Side-chain swaps in a minibinder against a Companilactobacillus phosphotransferase

The target is protein-N(Pi)-phosphohistidine--sugar phosphotransferase from Companilactobacillus, possibly a single domain of it.

Target sequence: MGLFSRKKVDEFVAPANGKLIHLDKVSDPVFSQKLMGDGFAVAPSDGTIVAPIGGVIGTVFPTKHALMITSKHGLEIMLHLGIDTVELKGKPFEMFIKEGETVKTGQKLATMDLEQIKAAKKDSSIMTIITNSDAVKEMGTFEEKDVLAGDQALDVTIN

Starting binder, the initial reference: QPREVELEIRIEPEEIEVDGDRYLLPWAHLYLRRGDGRLLRSYSLRDVGFFDPLDDDDDDDAAALATYRRLVARAVERALRLAR

All structures here are computed models of the binder with its target, and all binding outcomes are predictions drawn from them, not measurements.

1. With Arg74Lys and Arg78Tyr in the binder's helix, predicted affinity decreases. Arg78 hydrogen-bonds to target Ser133 and to the backbone of target Leu35 and Thr131. Tyr78 keeps the Ser133 bond and rests against target Lys34 and Leu35, but loses the backbone bonds. Lys74 gains a bond to Ser133. A rigid, uncharged ring may suit this site poorly, although the swaps are not separated.

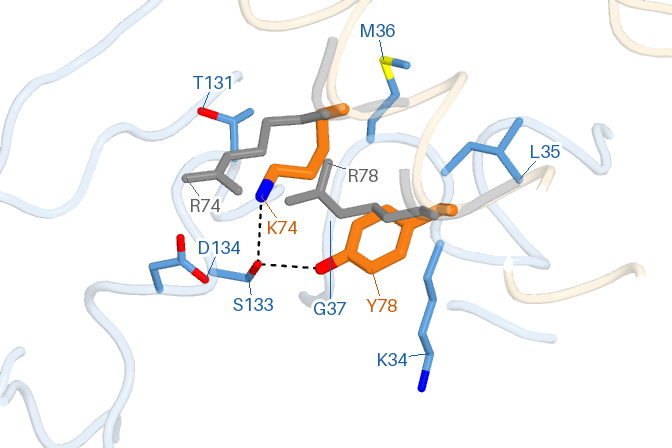
Arg74Lys and Arg78Tyr near target Leu35, Thr131 and Ser133, with old side chains gray, new ones orange and target residues blue. Only one of the repeated predictions is pictured each time, with dashes for its possible hydrogen bonds; some don't hold up in repeat predictions, and the text doesn't count them.

2. Asp47Ser with Ala75Thr comes out behind in the prediction. In a binder loop, Asp47 hydrogen-bonds to target His65 and His80, whereas Ser47 bonds only to His80. On the helix, Thr75 still lies against target Leu35 and adds a bond to its backbone. A carboxylate may be the better partner for the histidines, or position 75 may prefer a smaller residue.

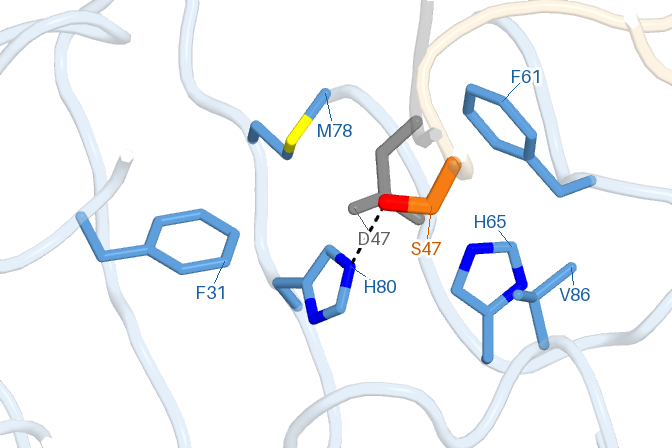
Asp47Ser beside target His65, His80 and Val86.

3. The mutant carrying Arg41Thr and Asp47Leu has much lower predicted affinity. On a binder strand, the short Thr41 loses arginine's hydrogen bond to target Gln33. Leu47 touches target Met36, but its side chain cannot hydrogen-bond to the histidines. Leaving these polar groups without a partner is a plausible cost.

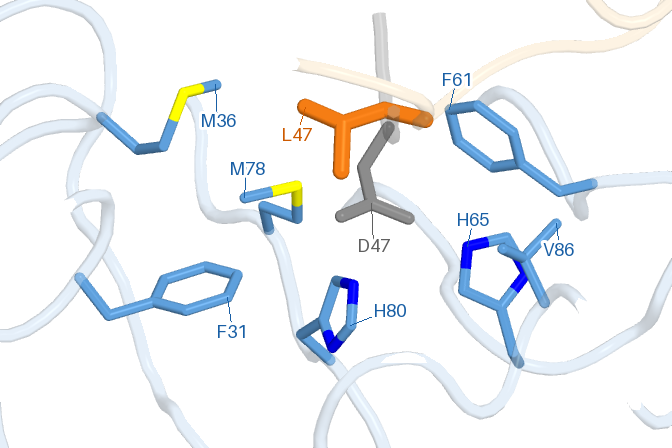
Asp47Leu among target Met36, His65 and His80.

4. Asp61Val and Ala63Glu are together predicted to stabilize the complex, and this mutant becomes the reference. Loop position 61 has no persistent target contact before or after, and Glu63, early in the helix, sits near the like-charged target Glu99. Elsewhere, binder Thr67 gains contact with target Met68 and binder Tyr43 with target Gln33, while binder Asp47 loses its bond to target His80. The swapped residues' own contacts do not explain the gain.

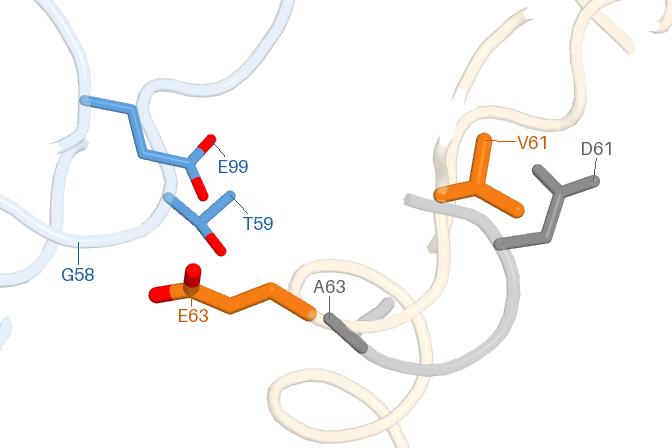
Asp61Val and Ala63Glu, with target Thr59 and Glu99.

5. Predicted affinity decreases sharply with Tyr43Asn and Arg74Asn. The binder's strand residue Tyr43 covers target Pro29, Val30, Gln33 and Leu35 and hydrogen-bonds to Gln33; Asn43 touches only Leu35. In this reference, Arg74 reaches target Lys34, Met36, Thr131 and Ser133, while Asn74 bonds only to the Thr131 backbone. Both swaps shorten the side chain, and uncovering the nonpolar patch probably contributes.

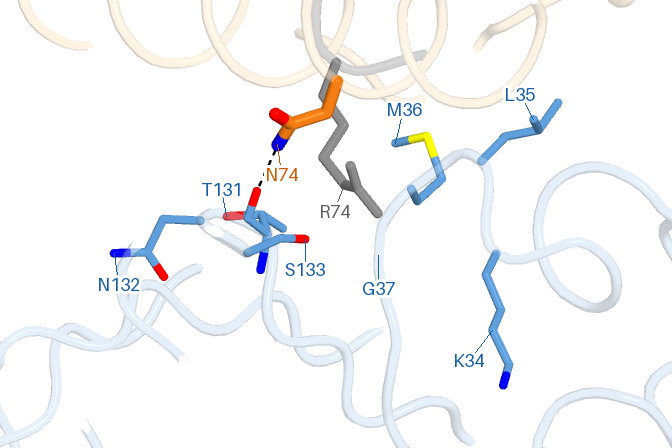
Arg74Asn near target Lys34, Met36, Thr131 and Ser133.

6. Ser42Thr with Ala62Ser is predicted to destabilize the complex. Neither the strand position nor the helix position contacts the target consistently, before or after. The neighboring binder Arg41 loses its hydrogen bond to target Gln33, but the contacts offer no clear cause.

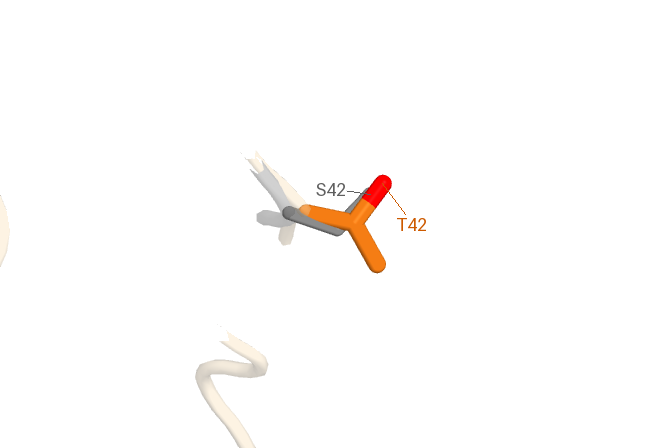
Ser42Thr, with no target residue close enough to be drawn.

7. Combining Phe51Thr and Arg78Trp leaves the mutant far behind in the prediction. From a binder strand, Phe51 nestles against target Phe61, Pro62, Thr63, His65 and Val86, all of which Thr51 gives up. Trp78 lies against target Gln33 and Leu35 without arginine's bond to the Gln33 backbone. Binder Asp19 also loses its salt bridge to target Lys64. Removing a well-packed ring and placing a bulky one at 78 could each contribute.

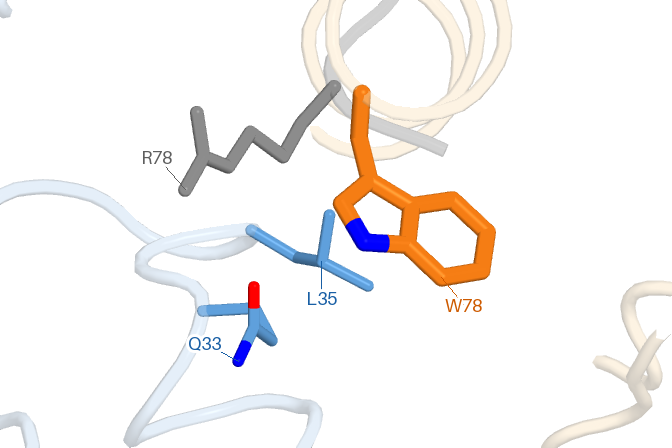
Arg78Trp beside target Gln33 and Leu35, with the old binder superimposed on the new pose.

8. With Leu25His and Pro26Ser, predicted affinity increases, and the mutant takes over as the reference. Both positions lie in a binder strand: His25, like leucine, only grazes target Val86, and position 26 stays off the target. Binder Asp47 regains its bond to target His80 and moves clear of the like-charged target Asp28, while binder Arg41 releases target Gln33. The benefit is probably indirect, perhaps because removing proline frees the strand's backbone.

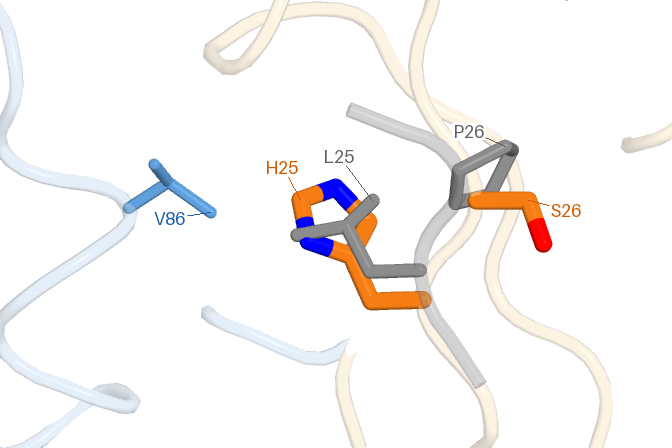
Leu25His and Pro26Ser near target Val86.

9. Asp19Glu plus Leu82Arg leaves predicted affinity essentially unchanged, so neither is kept. In a binder loop, Glu19 preserves the salt bridge to target Lys64. Near the end of the helix, Arg82 touches target Gln33 as leucine does and adds a hydrogen bond. Such a bond may gain little if it merely replaces bonds to water.

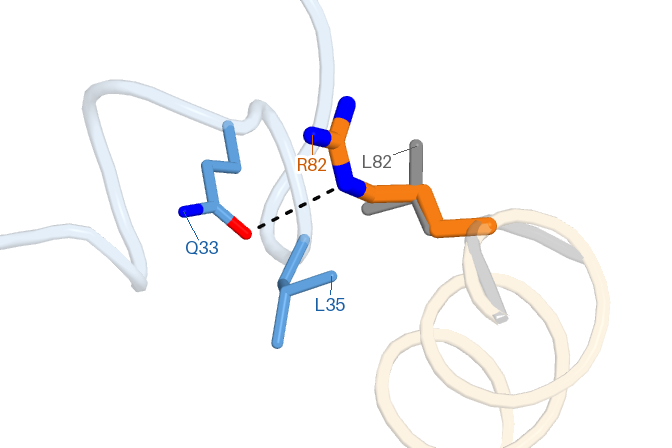
Leu82Arg beside target Gln33 and Leu35.

10. Asp19Glu, this time with Tyr31Asp, ties with the reference in the prediction. The longer acid again pairs with target Lys64, suggesting that either length serves. Binder strand position 31 has no lasting target contact as tyrosine or aspartate, and binder Arg41 recovers its bond to target Gln33 without evident benefit.

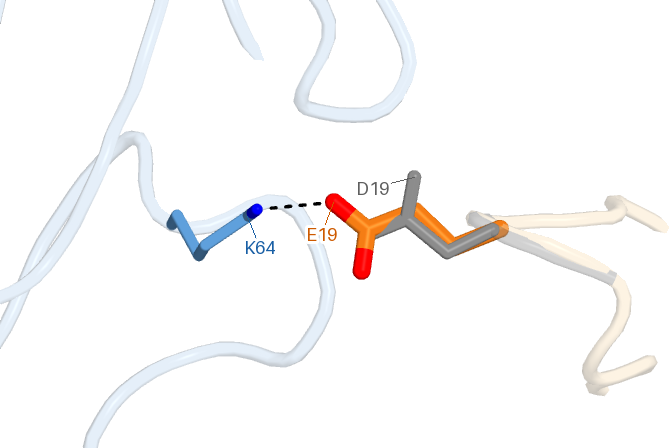
Asp19Glu facing target Lys64.

11. Predicted affinity holds level with Glu63Ala and Leu82Lys. Either residue at 63 only brushes target Thr59 and Glu99, and Lys82 retains the contact with target Gln33. Since restoring alanine has no apparent cost here, the gain in mutant 4 may owe more to Val61, though that swap is never tested alone.

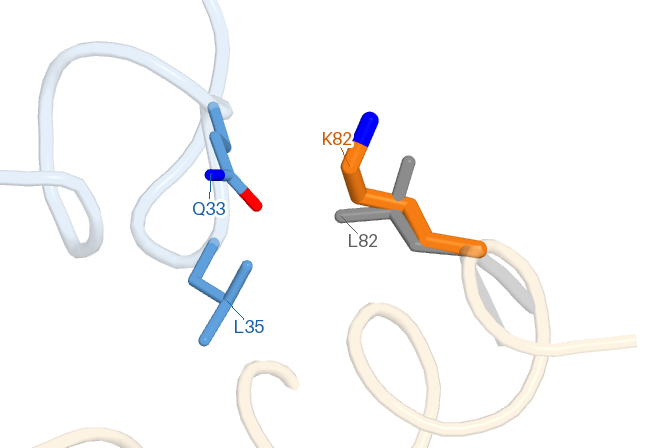
Leu82Lys next to target Gln33 and Leu35.

12. Tyr43Phe and Glu63Pro make no appreciable difference to predicted affinity. Phe43 loses contact with target Gln33, including the hydrogen bond, but still covers target Pro29, Val30 and Leu35. Pro63 remains at the margin near target Thr59. Set against the asparagine in mutant 5, this suggests that the ring at 43 matters more than its hydroxyl.

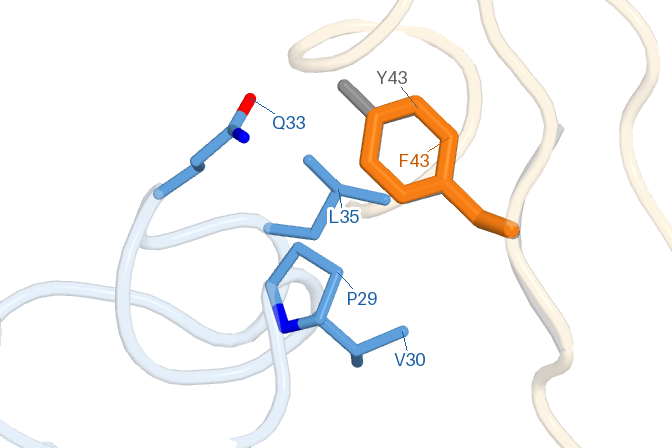
Tyr43Phe against target Pro29, Val30, Gln33 and Leu35.

13. Val18Trp with Arg78Ile is predicted to destabilize the complex strongly. On a binder strand, Val18 fits against target Pro62, Thr63 and Lys89; Trp18 trades Thr63 for target Gly90 and bonds to the Pro62 backbone. Ile78 keeps only target Leu35, losing arginine's bonds to target Ser133 and the nearby backbone. The binder shifts position, and its Asp19 parts from target Lys64. Excess bulk at 18, a short nonpolar residue at 78, or both may be responsible.

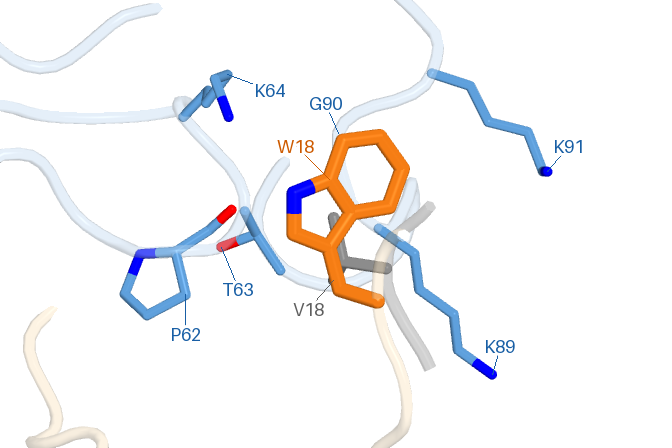
Val18Trp near target Pro62, Thr63, Lys89 and Gly90.

14. For Asp19Gly with Ala75Lys, predicted affinity is lower. Glycine removes the salt bridge to target Lys64. Lys75 abandons alanine's contact with target Leu35, reaching instead to target Met36 and the Thr131 backbone, and binder Asp47 loses its bond to target His80. The missing acid may matter, and, as in mutant 2, a larger residue at 75 accompanies a decline.

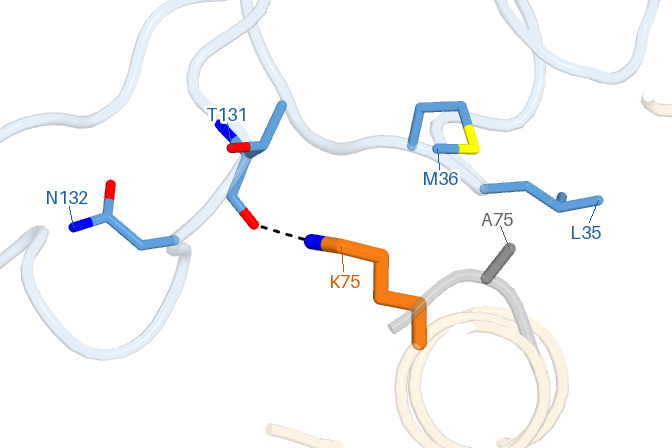
Ala75Lys among target Leu35, Met36 and Thr131.

15. The Leu45Met and Arg78Lys mutant comes out even in the prediction, and the reference stands. In a binder loop, Met45 only skims target Val30 and Met36, where leucine sits against Val30. Lys78 lies along target Lys34 and Leu35 without arginine's hydrogen bonds. Those bonds therefore seem dispensable, and a long, flexible, positive side chain may be what distinguishes arginine and lysine from tyrosine, tryptophan and isoleucine here.

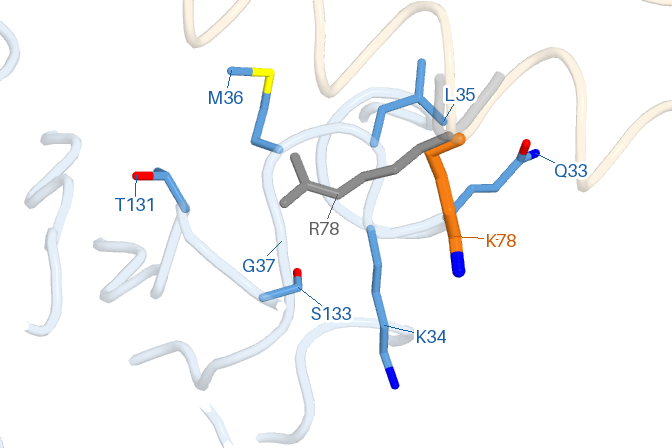
Arg78Lys near target Lys34, Leu35, Thr131 and Ser133.

16. With Pro2Asp and Glu63Ala, predicted affinity stays about the same. Position 2, at the binder's N-terminus, does not engage the target, and position 63 remains peripheral to target Thr59 and Glu99. This again suggests that Glu63 contributes little itself.

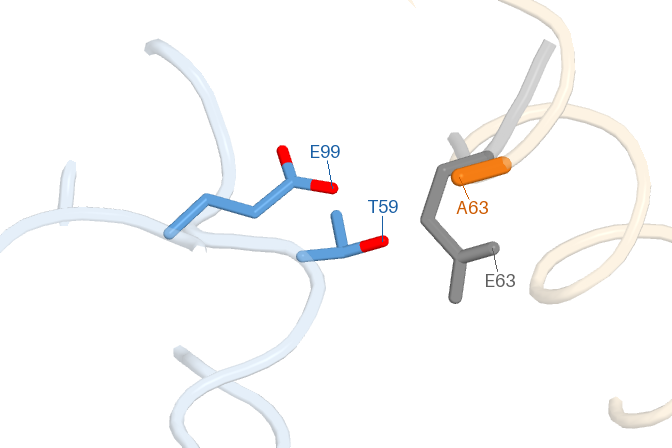
Glu63Ala near target Thr59 and Glu99.

The best design overall is mutant 8, which carries Leu25His, Pro26Ser, Asp61Val and Ala63Glu. Its predicted affinity is much higher than that of the starting binder, and its interface is modeled with confidence, although none of these swaps adds a substantial contact of its own.

Final sequence: QPREVELEIRIEPEEIEVDGDRYLHSWAHLYLRRGDGRLLRSYSLRDVGFFDPLDDDDDDVAEALATYRRLVARAVERALRLAR

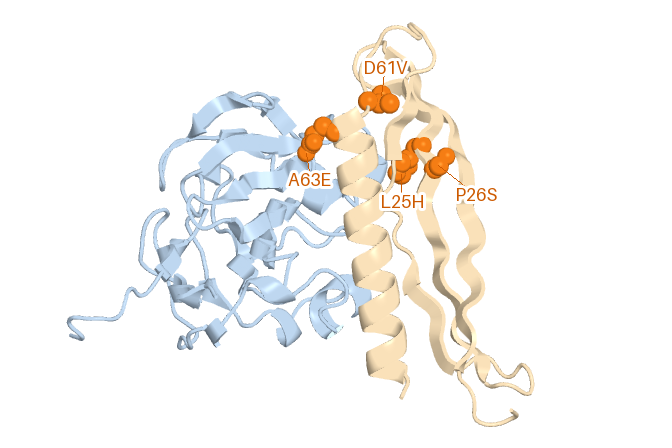
The final complex, with the target pale blue, the binder pale orange and side chains that differ from the start as orange spheres.

Because every mutant pairs two swaps, preferences at single positions remain inferences. The predictions favor nonpolar cover for two target patches. One, formed by Pro29, Val30 and Leu35, takes an aromatic ring at binder position 43, leucine or methionine at 45 and a small alanine at 75. The other, around target Phe61, Pro62 and Thr63, takes phenylalanine at binder position 51 and a compact valine at 18.

Among polar contacts, the predictions favor binder Asp47 at target His65 and His80, either acid at 19 opposite target Lys64, and arginine or lysine at 78 along target Leu35. In the final model, binder Arg46 also pairs with target Glu87, and binder Arg70 and Arg74 with target Glu76.

The predictions disfavor mutants that remove the rings at binder positions 43 or 51, lose the acids at 19 or 47, shorten 74, enlarge 18 or 75, or put an aromatic or branched residue at 78. Positions 63 and 82 tolerate varied side chains. The predicted gains come from swaps at or beyond the edge of the interface that leave its main side chains in place.